# A nanobody against the strand and helix of a PqqD family protein

A methionine projects from a β-strand of the target, a PqqD family protein from *Deinococcus*, offering a flexible, nonpolar side chain for a binder to enclose. Beside that strand lies a helix bearing both leucines and acidic residues.

The target sequence is: MNQKYEVNPDVLVTDLDDELALLDPHTSRMYTLNAVGRAIWQALRVGGKREDQLVQVVTQEFDVAASQAQADIRTLLGDLDREGLVRRV

The starting nanobody is: QVQLVETGGGLVQPGGSLRLSCAASGFALSDKNMGWARQVPGKGLEWVSYIEIDDTTSYQDSVKGRFTISRDNAKSTVYLQMNSLKPEDTAVYYCATVIVRRGGMLIFDSWGQGTQVTVSS

Predicted structure:
């Protein structure tokens, strides 16, 4: 899978210790991400990432198996993409 | 159309209590997850608590044990009981409908206008 994702630059971010709040100013929806989701978002902010690169970020920071991290990342990226918070590049 | 109106805010001393109410209209309250978020001065929006359709409740760590969310579906009202209030609880509090995703992402979708809570000596 060579698909990369990057964050939508219009999204407003509030850092809440180990979580994030994301605000889409166009829809007024607020989204919350837990600690794992925060780490994924922060990695994407640095630059576009593939799913396998995000698995590496998560497994380096959290005590989770790579297969579980991949499943969680795929679910989160799908949700973020559906909401327009990330874009495929 | 979904409408949410928050009431019950005010000025209170540290250690005090307030009860917020959220009057809902335009939908059956029993059909929606509901929640509270707050806009803290100098910070952004943060979630506070939510209650799911099955009445499962969840709380942000900073309010756990002090705040209690509840709802009365017959009165179409959501409540937030706030005890042991601290100055850092000062914020505009918003009621919202909430979508809970499998991956733990919450979506706060439809909002009220908010009610100010000020905790100060």

All structures here are computed, and each outcome reflects how a prediction model rates the variant's interface, with nothing measured. Residues are numbered sequentially along each chain rather than by an antibody scheme.

In the starting model, the binder's CDR3 loop pairs with the target strand through the backbones of L106 and F108. Binder L45, F108 and W111 surround the methionine, target M30, while framework residues E46 and W47 reach target L16, E19 and T32. Every change is made to the binder, and each trial is compared with the incumbent, the best design up to that point.

## CDR3 along the target strand

Trial 1 makes R101→F + R102→S + F108→P. Binder R101 lies against target D79 and forms a salt bridge with E83, R102 has no stable partner, and F108 meets target M30 through both backbone and ring. The calculation strongly disfavors the variant and finds no reliable placement for it. Proline lacks an amide hydrogen and may break the strand pairing, although the three changes cannot be separated here.

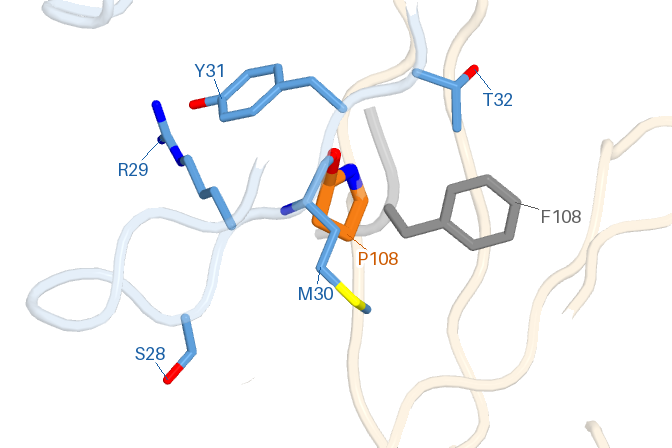
F108→P beside target S28 to T32, with the old side chain gray, the new one orange and target residues blue. These views use one predicted model apiece and draw its polar contacts as dashes; a bond that most other predictions lack is treated as absent in the text.

Trial 2 combines R102→S + G104→T + F108→Y + D109→W. Besides the free R102, these replace a glycine grazing target T32, the ring on M30 and the aspartate paired with R29. The set is heavily disfavored, and its docking is uncertain. Exchanging a salt bridge for a bulky indole is one plausible cost.

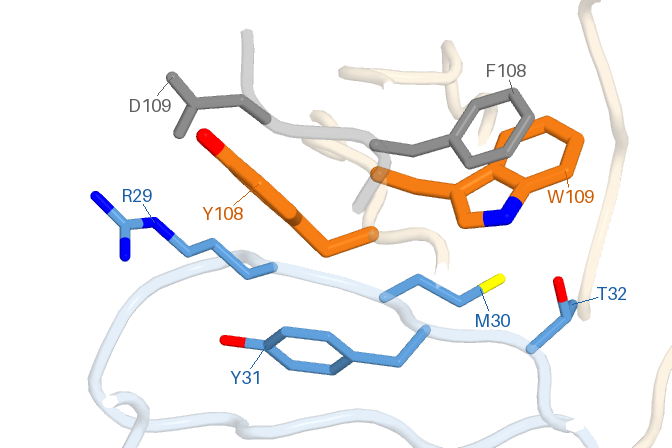
F108→Y + D109→W with target R29, M30, Y31 and T32.

In trial 3, R102→Q + M105→T + I107→N alters the free arginine and two nonpolar residues. M105 rests on target Y31, L33 and D79, and I107 on target R29, Y31 and E83. The calculation disfavors this by a wide margin. No dependable complex emerges, perhaps because small polar side chains cover the surface around target Y31 poorly.

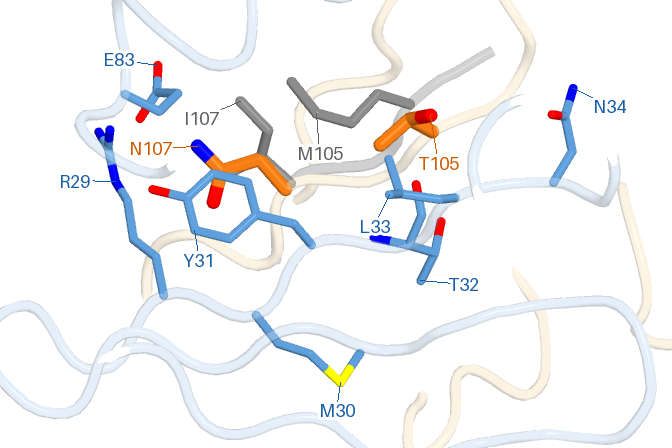
M105→T + I107→N laid onto the incumbent's pose, near target R29, Y31, L33 and E83.

Trial 4 makes I107→L alone, at the position touching target R29, Y31 and E83. It is strongly disfavored. Leucine keeps R29 and Y31 but loses E83, and neighboring binder L106 gives up packing and a hydrogen bond with target T32. Since the two side chains are isomers, shape appears to matter here beyond hydrophobicity.

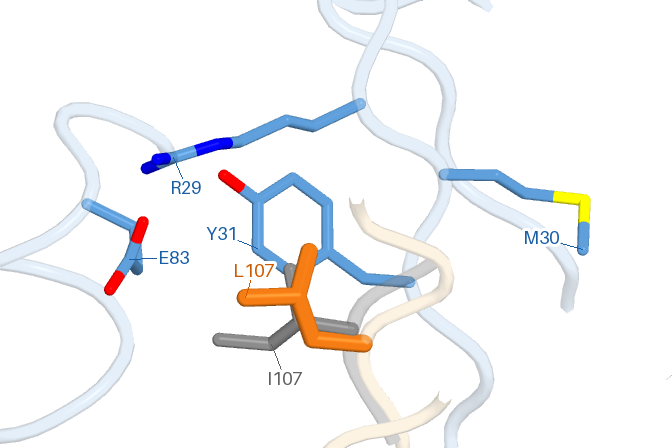
I107→L among target R29, M30, Y31 and E83.

Trial 5 introduces G104→L + L106→T + D109→H. G104 brushes target T32, L106 bonds to and lies against it, and D109 pairs with target R29. The calculation greatly prefers the incumbent. L104 gains a backbone bond to target N34 and packing on V36, D72 and L76, but the salt bridges to target R29 and E83 disappear, and binder D61 approaches the like-charged target D17. The electrostatic losses may outweigh the added packing.

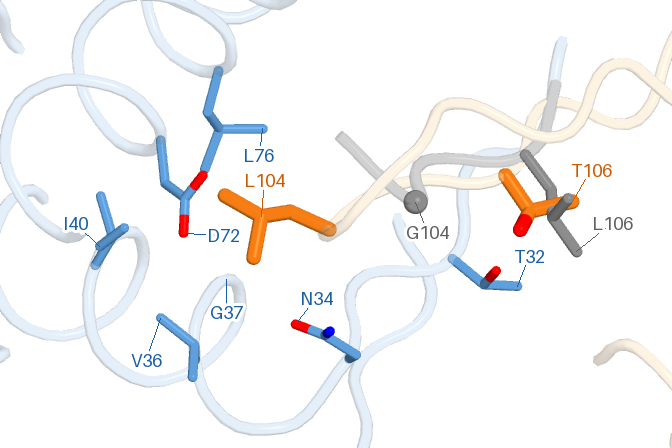
G104→L + L106→T with target T32, N34, V36, D72 and L76.

## Between helix and strand

Trial 6 makes A28→I + N33→H + R101→A. The first two lie in CDR1 without lasting target contacts, whereas R101 meets target D79 and E83. The calculation favors this variant, and all three changes pass into the new incumbent. A101 still touches D79, though the salt bridge is gone. The backbone of binder G103 now bonds to D79, and M105 reaches target L80. A smaller residue may let the loop settle against the helix, but a contribution from CDR1, still out of contact, cannot be excluded.

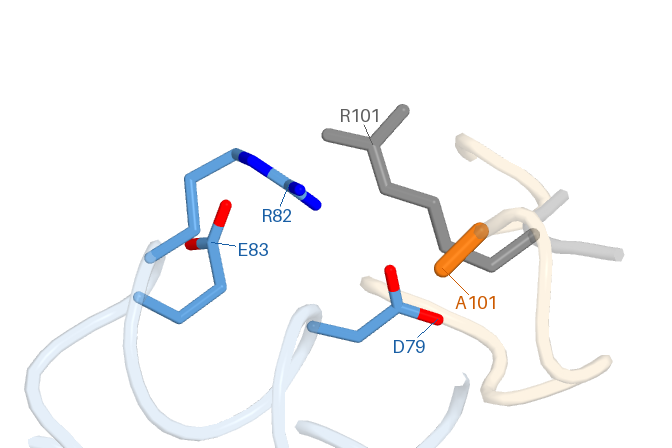
R101→A facing target D79, R82 and E83.

Trial 7 applies I99→V + A101→I + G103→N + L106→F. I99 skims target R29, A101 and G103 engage D79, and L106 pairs with T32. The combination is sharply disfavored. F106 preserves the pairing, but V99 and I101 make no stable contact, N103 loses the bond to D79, and binder M105 and I107 withdraw from target L80 and E83. Added bulk at 101 or 103 may displace the loop along the helix.

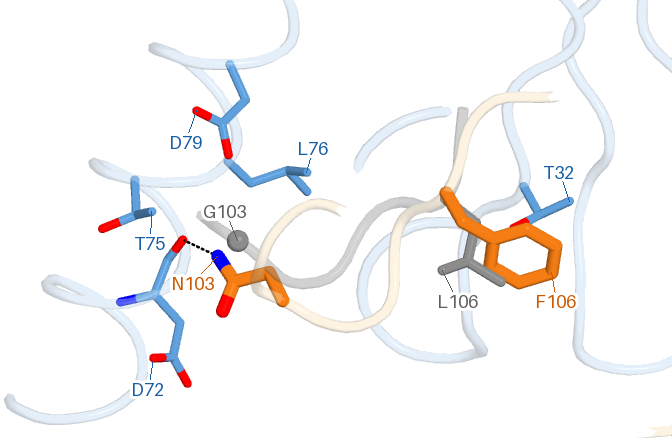
G103→N + L106→F near target T32, D72, T75, L76 and D79.

Trial 8 replaces a continuous stretch with M105→E + L106→F + I107→S + F108→I. The original residues cover the target strand from R29 to L33 and reach D79, L80 and E83 on the helix. Strongly disfavored by the calculation, the variant has no trustworthy pose. A glutamate among leucines and beside target D79 is a likely liability, though it is not tested alone.

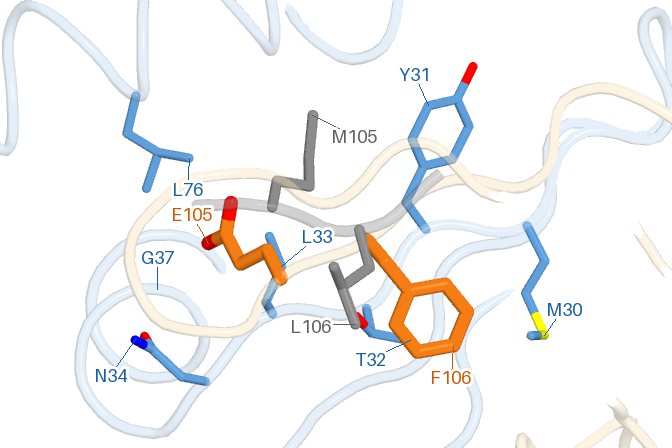
M105→E + L106→F superimposed on the incumbent's pose, with target Y31, T32, L33 and L76.

## Around target T32 and M30

Trial 9, L106→V, shortens the residue that lies on target T32 and pairs with its backbone. The calculation is essentially indifferent, so leucine stays. Valine loses the packing but retains the backbone pairing, which suggests that the main chain does most of the work here.

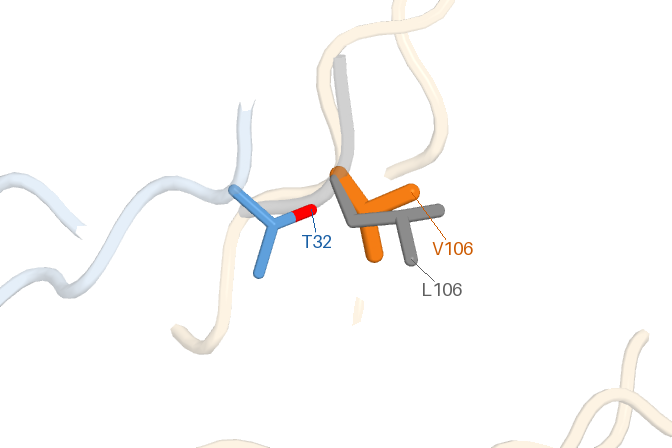
L106→V opposite target T32.

Trial 10 enlarges the same neighbor of target T32 with L106→F. The change is neither favored nor disfavored, and is not kept. Phenylalanine also preserves the pairing, with a further backbone bond but no packing, consistent with a side chain that contributes little.

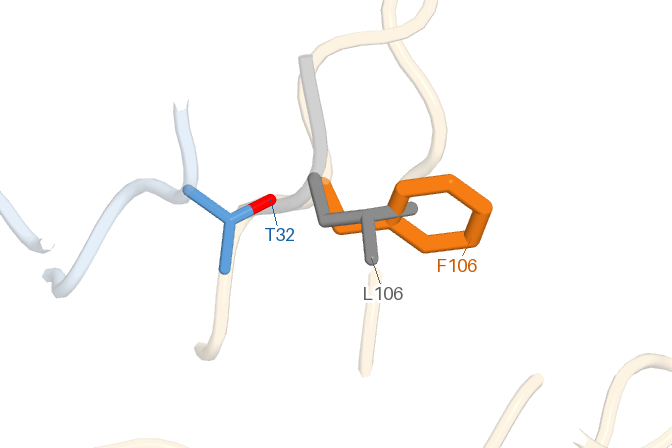
L106→F opposite target T32.

Trial 11 brings together R102→S + M105→K + F108→W. R102 now grazes target T75 and D79, M105 sits among Y31, L33, D79 and L80, and F108 covers M30. The calculation disfavors the set severely and cannot place it with confidence. Lysine resembles methionine in length, but its charge would probably be costly in this largely nonpolar pocket.

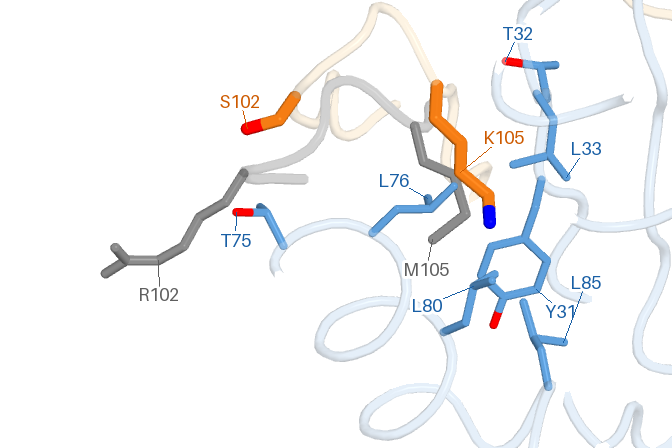
R102→S + M105→K laid onto the incumbent's pose, with target Y31, L33, T75, L80 and L85.

Trial 12 isolates F108→W, at the ring covering target M30. The result is about even, and the incumbent stands. Tryptophan keeps the backbone bond and packing and adds a hydrogen bond to target T32, while binder M105 reaches target L85. Because the larger ring is tolerated, the loss in trial 11 more likely arises from its other changes, particularly the lysine.

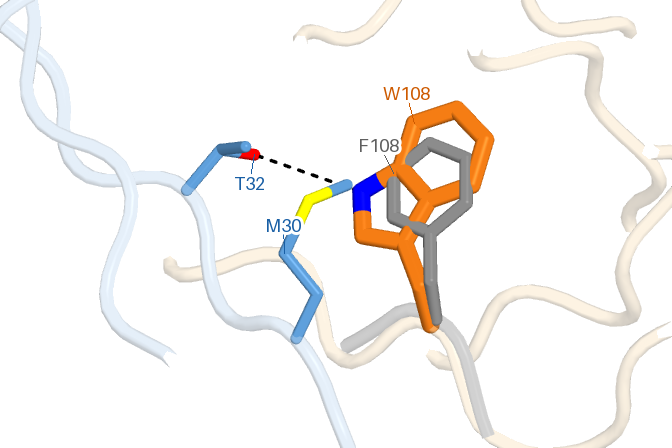
F108→W beside target M30 and T32.

## The turn at target D79 and the adjoining strand

Trial 13 makes R102→P, replacing an arginine in marginal contact with target T75 and D79. Favored by the calculation, it becomes the incumbent. Proline itself only brushes target T75, D79 and R82, and binder M105 gains target L85. That same gain brings no advantage in trial 12, so a likelier explanation is that proline's restricted backbone steadies the turn.

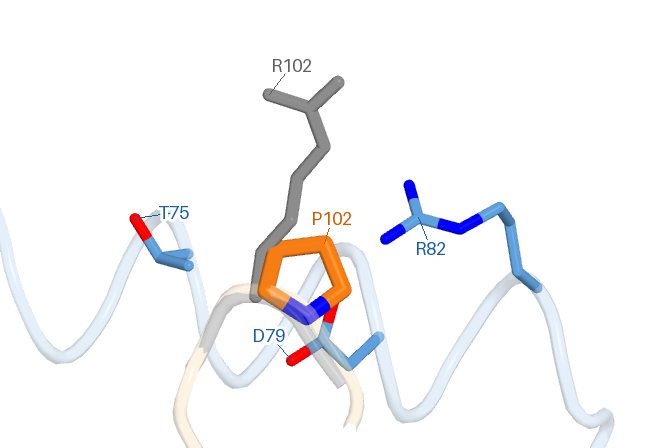
R102→P near target T75, D79 and R82.

Trial 14 tests A101→N + P102→H + D109→K. A101 rests on target D79, P102 skims the helix, and D109 forms the salt bridge with target R29. The variant is strongly disfavored. N101 keeps its contact and H102 grazes target T75, but binder G103 loses its bond to D79, and K109 puts a positive charge beside R29. Repulsion in place of attraction probably explains part of the loss.

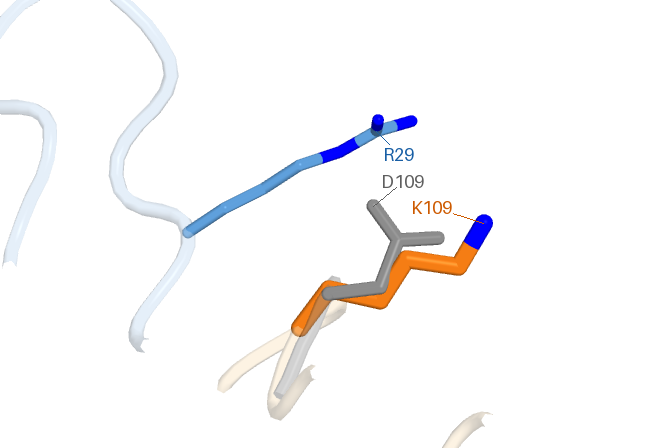
D109→K next to target R29.

Trial 15 takes P102→H alone, removing the proline's light contacts with target T75, D79 and R82. The calculation disfavors it, though less than the preceding combination. H102 makes a backbone hydrogen bond to D79, while binder M105 leaves target L85. The new bond apparently fails to compensate for proline's rigidity, and the milder loss implies an added cost from position 101 or 109 in trial 14.

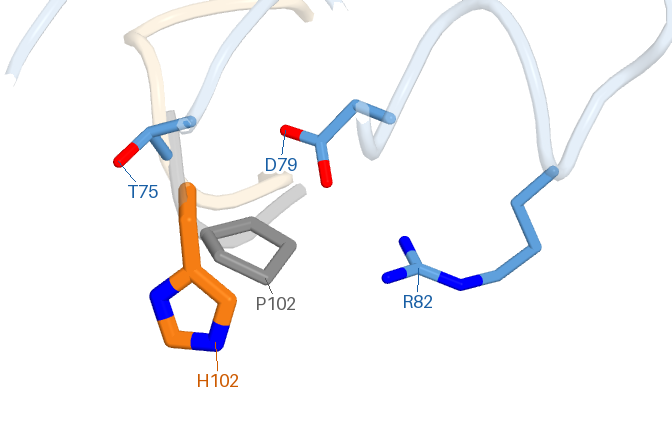
P102→H with target T75, D79 and R82.

Trial 16 makes S30→G + D55→L + S58→G + G103→S. The first three, in CDR1 and CDR2, have no persistent target contacts, and G103 bonds through its backbone to target D79. The calculation favors the set, and all four changes are carried forward. S103 keeps that bond, adds another through its hydroxyl, and lies against target T75 and L76. Binder P102 also settles onto D79. Serine is the probable contributor, since the other three remain out of contact, but no variant isolates it.

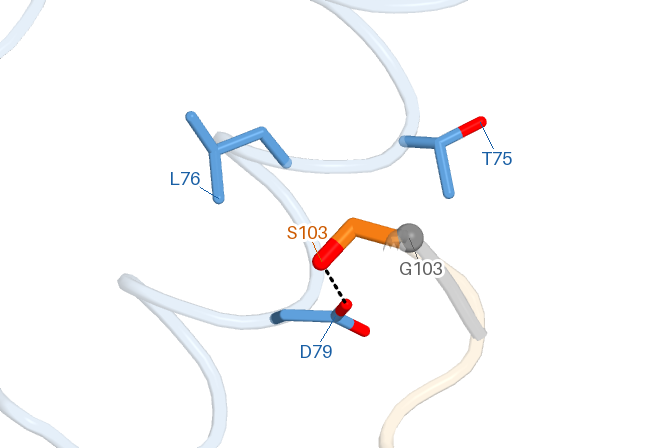
G103→S against target T75, L76 and D79.

Trial 17 applies F108→P by itself, where phenylalanine pairs with the backbone of target M30 and covers its side chain. It is disfavored by a large margin, leaving no credible binding pose. Proline offers neither the amide hydrogen nor the aromatic surface that phenylalanine and tryptophan share, so this change could be enough to explain trial 1.

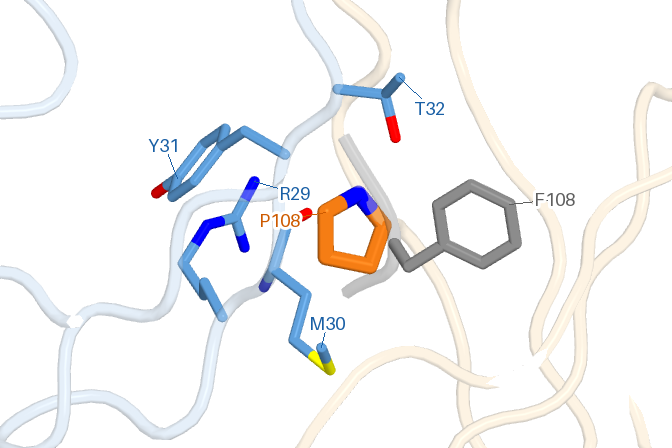
F108→P alongside target R29, M30, Y31 and T32.

Trial 18 combines P102→N + I107→N + D109→S. P102 lies on target D79, I107 spans R29, Y31 and E83, and D109 pairs with R29. The calculation disfavors the variant. N102 bonds through its backbone to D79, N107 hydrogen bonds to R29 and E83 while touching Y31, and S109 merely rests on R29. These polar contacts may only partly replace the rigid turn, nonpolar packing and salt bridge.

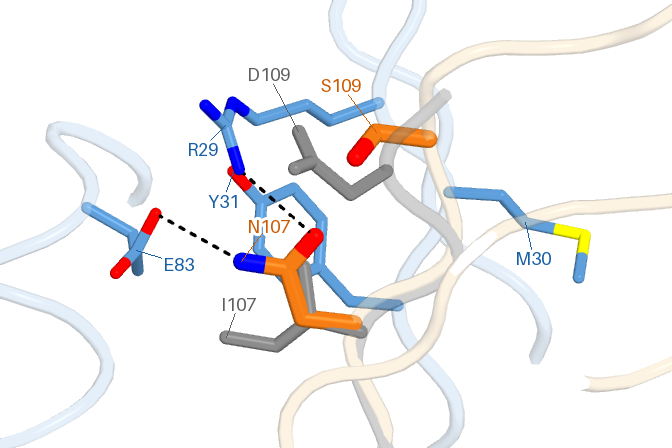
I107→N + D109→S among target R29, M30, Y31 and E83.

## The interface as a whole

The best design is that of trial 16, carrying A28→I + S30→G + N33→H + D55→L + S58→G + R101→A + R102→P + G103→S. The calculation strongly favors it over the starting nanobody and predicts its interface with confidence.

Its sequence is: QVQLVETGGGLVQPGGSLRLSCAASGFILGDKHMGWARQVPGKGLEWVSYIEIDLTTGYQDSVKGRFTISRDNAKSTVYLQMNSLKPEDTAVYYCATVIVAPSGMLIFDSWGQGTQVTVSS

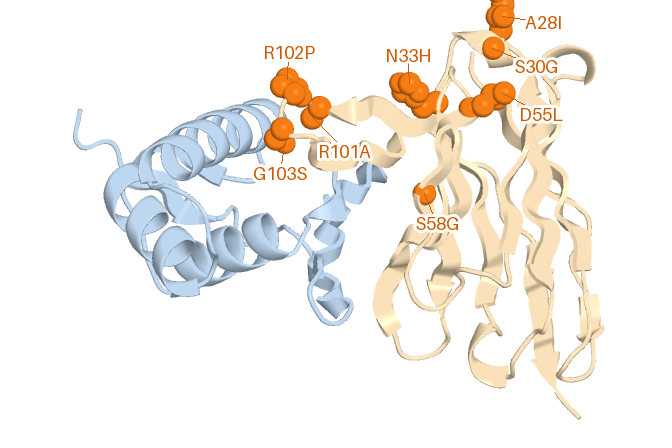
The final complex, with the target pale blue, the binder pale orange and side chains that differ from the start as orange spheres.

The predictions favor a CDR3 that pairs with the target strand at M30 and T32, flanked by framework contacts from L45, E46, W47 and W111, which no trial varies. Binder position 108 accepts phenylalanine or tryptophan but is strongly penalized for proline, while 106 tolerates leucine, valine or phenylalanine. At 107, isoleucine reaching across target R29, Y31 and E83 is much preferred to leucine. Methionine at 105 and aspartate at 109 appear worth keeping, the former for its nonpolar pocket and the latter for target R29, although both are replaced only in combinations.

Against the helix, the predictions favor a compact turn around target D79, with alanine at 101, proline at 102 and serine at 103. Of these, only proline is supported by single changes. The disfavored combinations suggest avoiding bulk at 101 and 103, charge at 105 and a positive residue at 109. Extra contacts alone do not ensure better predicted binding, particularly when they come at the expense of the existing fit to strand and helix.